# Nanobody edits against a bacterial ASCH domain-containing protein

The target was a bacterial ASCH domain-containing protein: MKKIVVRFRAINKDTFRAIHDGVKTVETRAATSKYKSILAGDILVFVCGADRFERMIECVQYFADIPAMLAVISIERIMPGLKTLAEAEKVYHSFPGYKEKIKQFGIVAFELASI

The starting nanobody, numbered sequentially along its chain, was: QVQLQESGGGLVQAGGSLRLSCAASERSISYFTVGWFRQGPGKEREFAAAIGGTDRSTYYADSVKGRFTISRDNDKNTVYLQMNSLKPDDTAVYYCAAGIGGPDSDLFDSKNYLYWGQGTQVTVSS

Predicted structure:
């Protein structure tokens, strides 16, 4: 069992709070080598400023791209409030370097359990 | 699609106040972070204030902190910017924007917002 820290910039506290409240139940990353050692049963430690909480990873899934992921996982579990593939692609591509990283490595989804 | 429309701009004397509104249509913005950006004459667009959707925390640029207050009314699908103690340097076109933060993203940066209004002019005379 490993603990992996996930830090949020202060201005992104809204996303941190959505995970805390159980509205966002899937965390994702471009599937770079940094994330390939993470397994079900590992703990994500979410940190935003002085606030923190933990969630166990219930399931780890890999996808070739965003369309493949959204065929399996509802967008609302990943990005509450979004409705379409086009919107999801806009959001992911707005993250620094993510268009290229997802194209090269795909995407990994961590389904979170309640604690 | 989310459509954003700013209103409430105008001409005001230094020391005065204005309240800007950013009304959203077509969809709820309750899960979006909403930011206000401004672009003064001959300047780059810069961050002024933001408010989270789920968390409702507020964030301010140092240049407006203590004078501006951002708020939201999700029932009216609207975000407000109360601007007090206005200075000539606050003269700008004010834009509202909606976005979602993610890995390594920075919602102080206008590039990370998905939907934008057309802007409303604020002019502060000395």

All structures and outcomes below were computed, and none was confirmed by experiment.

## A to Y at position 50

Per the model, binding after A to Y at position 50 stayed about level with the starting design, which remained the running best. In CDR2, alanine had only grazed target I11. Tyrosine lay against it and hydrogen-bonded to its backbone, but binder F47 lost its own contact with I11, possibly offsetting the gain.

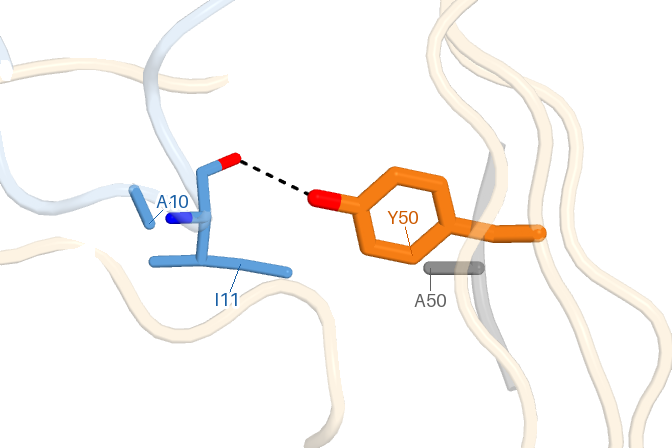
A to Y at position 50, with the old side chain gray, the new one orange, and target A10 and I11 blue. Dashes in these pictures mark polar contacts in a single prediction; the text follows the consensus of the predictions, so the two can differ.

## Y to E at position 59, D to Y at position 104

This variant was predicted to engage the target far less strongly than the running best. Binder Y59 had rested against target A10 and I11, hydrogen-bonding to the A10 backbone, while D104 in CDR3 had touched target P96. No reliable complex emerged, and the two effects could not be separated.

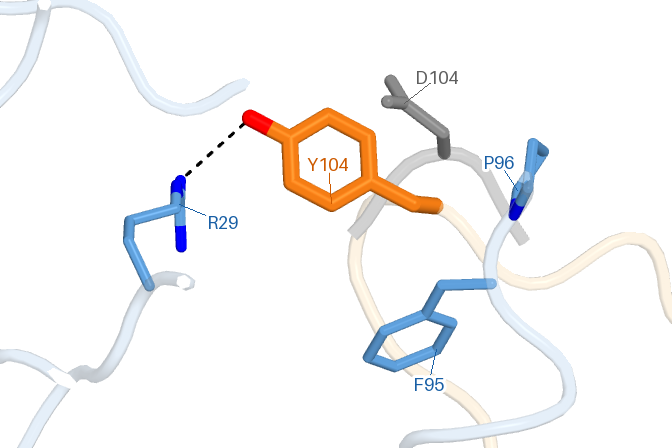
D to Y at position 104, with target R29, F95 and P96.

## Y to F at position 59, D to K at position 104, L to F at position 107

Under these edits, predicted binding was far worse, and the binder's placement was uncertain. They removed the hydrogen-bonding hydroxyl of binder Y59, reversed the charge at 104 and enlarged a side chain lying against target I11. Any of these could have been responsible.

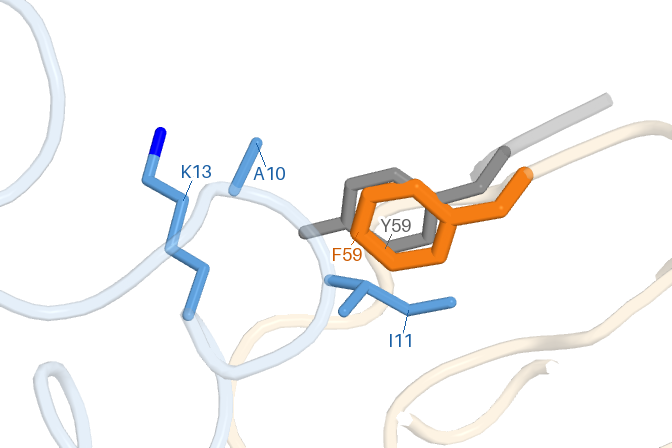
Y to F at position 59, with target A10, I11 and K13.

## Y to G at position 31, R to S at position 56, G to F at position 101

Modelled binding fell far below the running best, leaving no dependable structure. Glycine removed the CDR1 ring that had covered target V23, P80 and G81, while phenylalanine added bulk where the binder's backbone had hydrogen-bonded to target T15. Binder R56 had only brushed target D14.

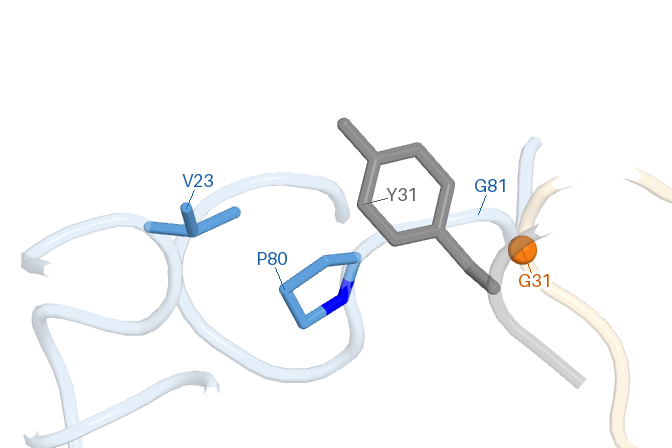
Y to G at position 31, with target V23, P80 and G81.

## G to R at position 53

The arginine variant was predicted to engage the target far less strongly than the running best. It kept the backbone hydrogen bond to target D14 and added contact there, but binder Y31 lost target V23 and P80, and binder T54 lost target R17. Accommodating the long side chain probably displaced these neighbors.

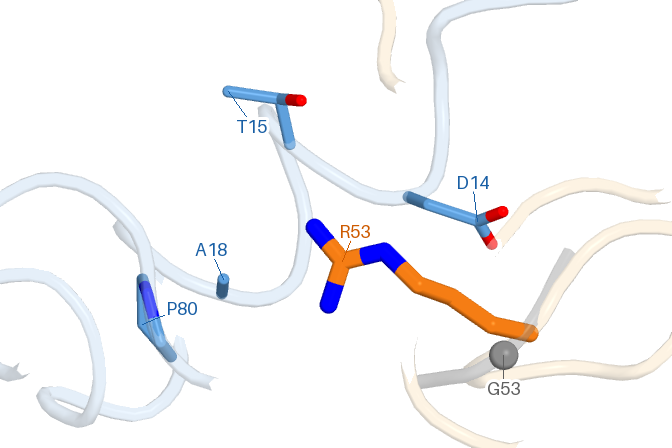
G to R at position 53, with target D14, T15, A18 and P80.

## L to P at position 107

With proline here, computed binding was far worse, and no trustworthy arrangement was found. Leucine had made hydrophobic contact with target I11. Proline reaches less far and restricts the backbone, either of which might have disturbed this part of CDR3.

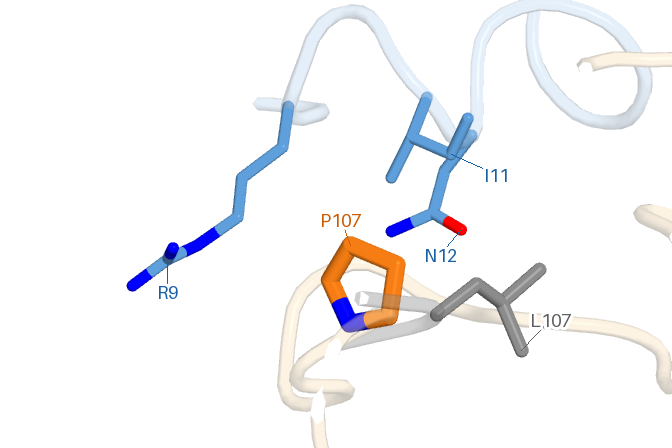
L to P at position 107, with target R9, I11 and N12.

## R to Y at position 56, G to L at position 101, L to F at position 114

Per the model, binding dropped steeply from the running best, and the binder could not be placed reliably. Rings replaced binder R56, near target D14, and binder L114, which had lain against target K90 and V91. Leucine may have crowded the backbone bond to target T15, although this variant isolated no cause.

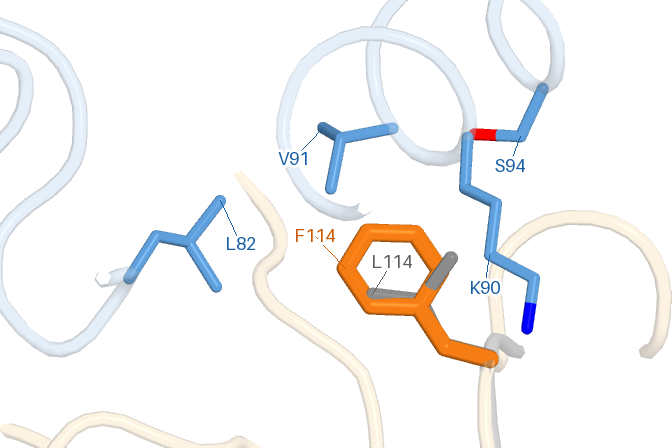
L to F at position 114, laid onto the earlier design's pose, with target L82, K90, V91 and S94.

## T to I at position 54, R to G at position 56, K to S at position 111

This variant was predicted to engage the target more strongly and became the running best. Binder I54 kept the backbone hydrogen bond to target D14 and extended its packing from R17 to D14 and A18, plausibly because its larger nonpolar surface suited that helix. Positions 56 and 111 still only skimmed the target, and binder D104 lost target P96. All three edits were carried forward, their separate contributions unknown.

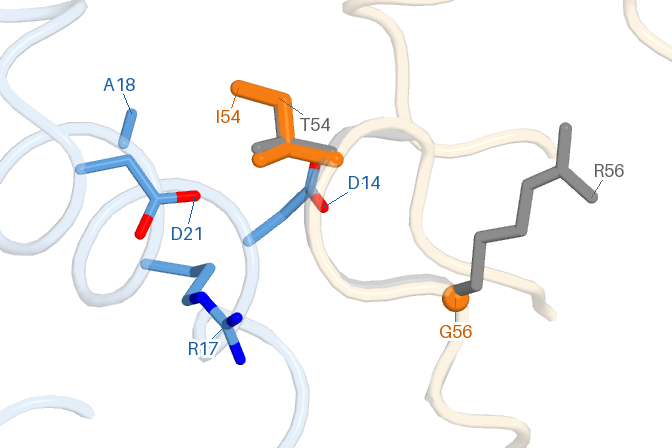
T to I at position 54 and R to G at position 56, with target D14, R17, A18 and D21.

## T to H at position 33, G to Q at position 101

Under this pair, predicted binding was worse. Binder Q101 kept the bond to target T15, touched N12 and hydrogen-bonded to the I11 backbone. However, position 33 lost its faint contact with target D14, and binder F47, I54 and Y59 lost packing against target I11, D14 and A10, respectively. These losses apparently outweighed the gains.

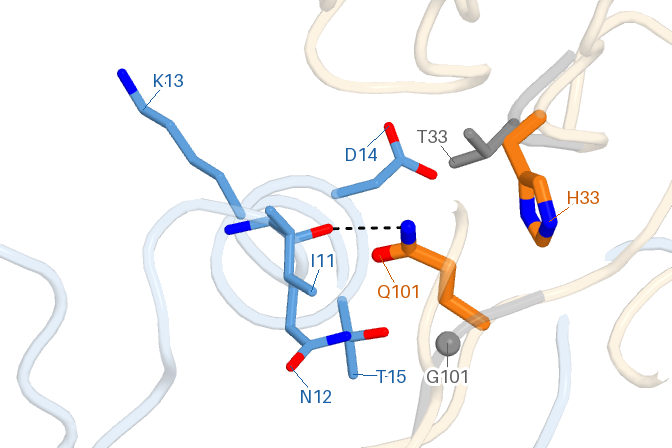
G to Q at position 101 and T to H at position 33, with target I11 through T15.

## G to H at position 102, S to E at position 110

Modelled binding moved upward, and both edits entered the running best. Where glycine had made only glancing contact, binder H102 formed a backbone hydrogen bond to target N12 and leaned on F95, a suitable partner for its aromatic ring. Binder P103 gained target V6 and binder D104 hydrogen-bonded to target Y98, although binder S105 lost a side-chain bond to N12. Binder E110 made no lasting contact, which suggested, without proving, that histidine mattered more.

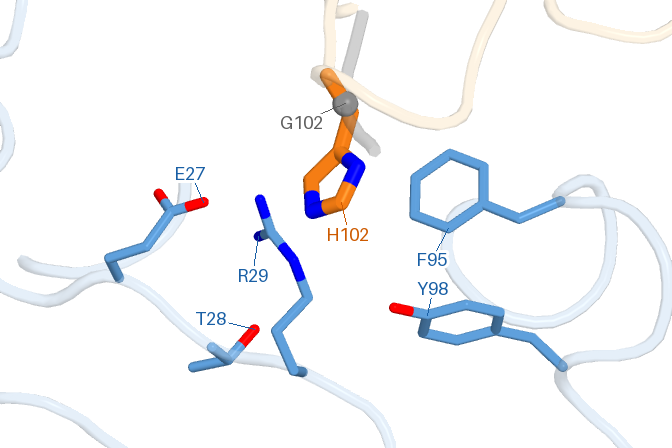
G to H at position 102, with target E27, R29, F95 and Y98.

## Y to V at position 59

The valine variant was predicted to engage the target far less strongly than the running best, with no credible complex. Valine lacks both tyrosine's reach toward target A10 and I11 and its hydroxyl, a likely explanation that also fitted the earlier losses involving this position.

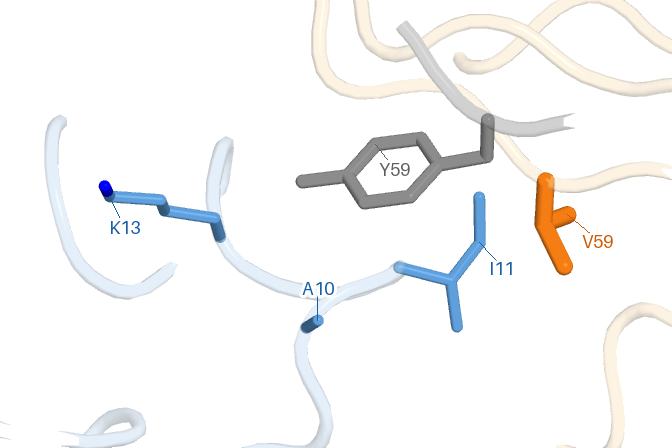
Y to V at position 59, with target A10, I11 and K13.

## A to M at position 50, I to T at position 54

Under these edits, computed binding was far worse and the geometry unresolved. The reversion removed the isoleucine lying along target D14, R17 and A18. Because threonine had previously allowed a well-defined complex, methionine near target I11 was also suspect, though never tested alone.

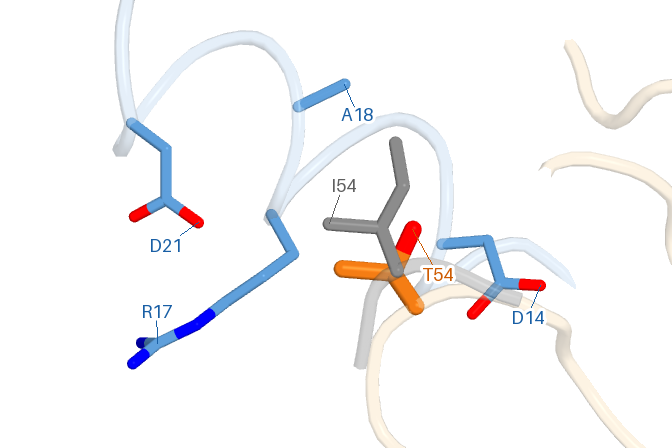
I to T at position 54, with target D14, R17, A18 and D21.

## G to L at position 101

Per the model, this edit alone sent binding far below the running best, without a settled structure. Glycine probably let the backbone approach target T15 without crowding its surroundings. Consistent with this, every variant with a side chain here lost ground, even when glutamine preserved the bond.

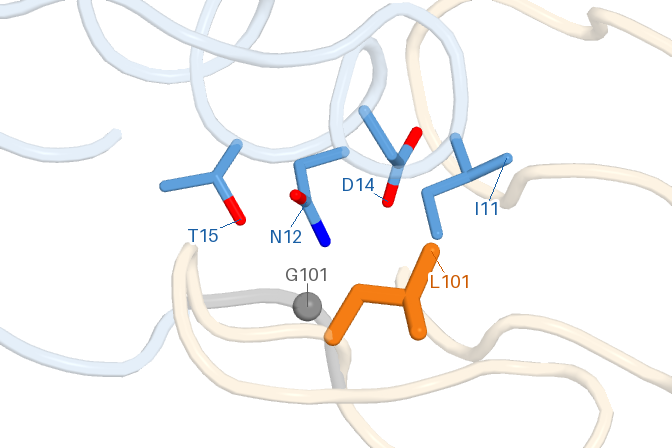
G to L at position 101, with target I11, N12, D14 and T15.

## A to E at position 50

The glutamate variant was predicted to engage the target far less strongly than the running best, and its position on the target was unclear. Since the larger tyrosine had been tolerated, burying a charge beside hydrophobic target I11 seemed a likelier cause than size.

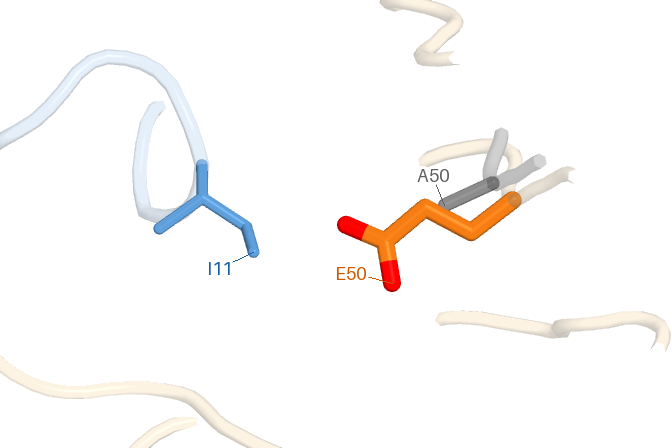
A to E at position 50, with target I11.

## L to V at position 107

Under this conservative edit, predicted binding was far worse. Valine still met target I11, as did binder D106 now, but binder F47, Y59 and P103 lost packing against target I11, A10 and V6, respectively. As with proline, shorter reach may have unsettled the surrounding fit.

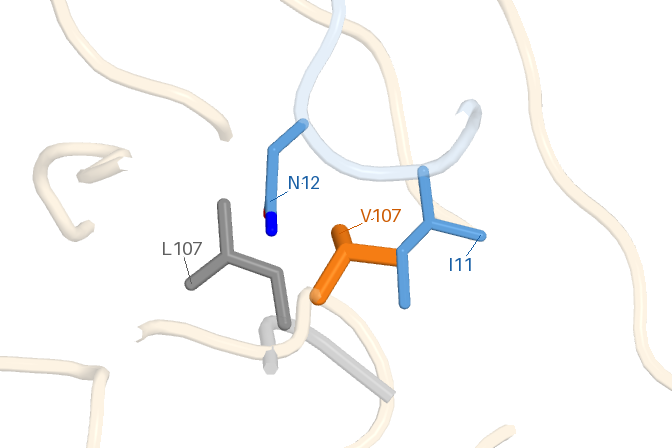
L to V at position 107, with target I11 and N12.

## D to T at position 55

Modelled binding rose, making this variant the running best. Aspartate had formed a salt bridge with target R17. Threonine gave that up but kept its contacts with target K13 and R17 and its backbone bond to D14, while adding packing and a side-chain hydrogen bond to D14. A neutral hydroxyl plausibly suited that acidic neighbor better than another negative charge.

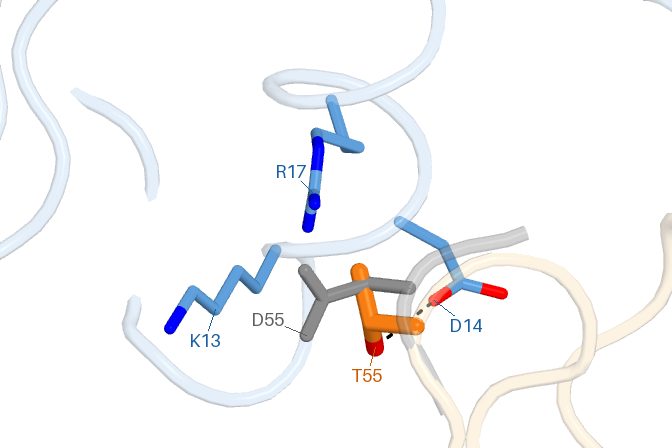
D to T at position 55, with target K13, D14 and R17.

## The overall best and the target's preferences

The overall best carried I54, T55, G56, H102, E110 and S111. It had a confidently modelled interface and far better predicted binding than the start.

Its sequence was: QVQLQESGGGLVQAGGSLRLSCAASERSISYFTVGWFRQGPGKEREFAAAIGGITGSTYYADSVKGRFTISRDNDKNTVYLQMNSLKPDDTAVYYCAAGIGHPDSDLFDESNYLYWGQGTQVTVSS

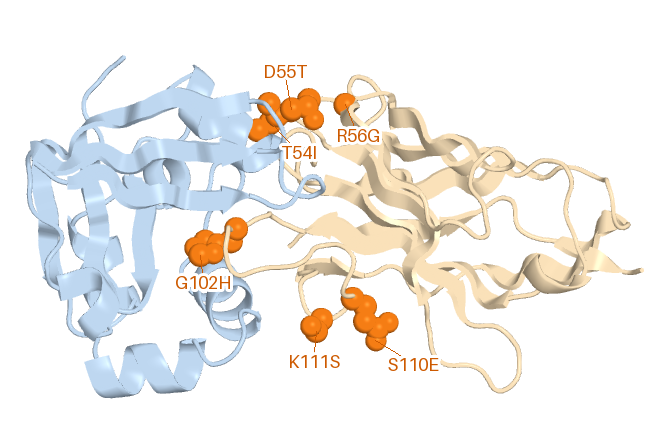
The whole final complex, with the target pale blue, the binder pale orange and the changed side chains as orange spheres.

The predictions favored hydrophobic and aromatic side chains around target I11, supplied by binder F47, Y59, L107 and F108, with tyrosine at 59 and leucine at 107 especially sensitive to replacement. Along the target helix spanning K13 to A18, they favored backbone hydrogen bonds, glycine at 53 and 101, a small neutral hydrogen-bond donor at 55 and probably a nonpolar residue at 54. An aromatic ring at 102 appeared to suit target F95. Binder R27, Y31, F32, I100, L114 and Y115 held the target's P80 to V91 stretch, although none was tested alone.

The predictions disfavored bulk at 53 or 101, shorter side chains at 59 or 107, and negative charge at 50. More generally, new contacts brought no predicted benefit when they came at the expense of existing packing around target I11.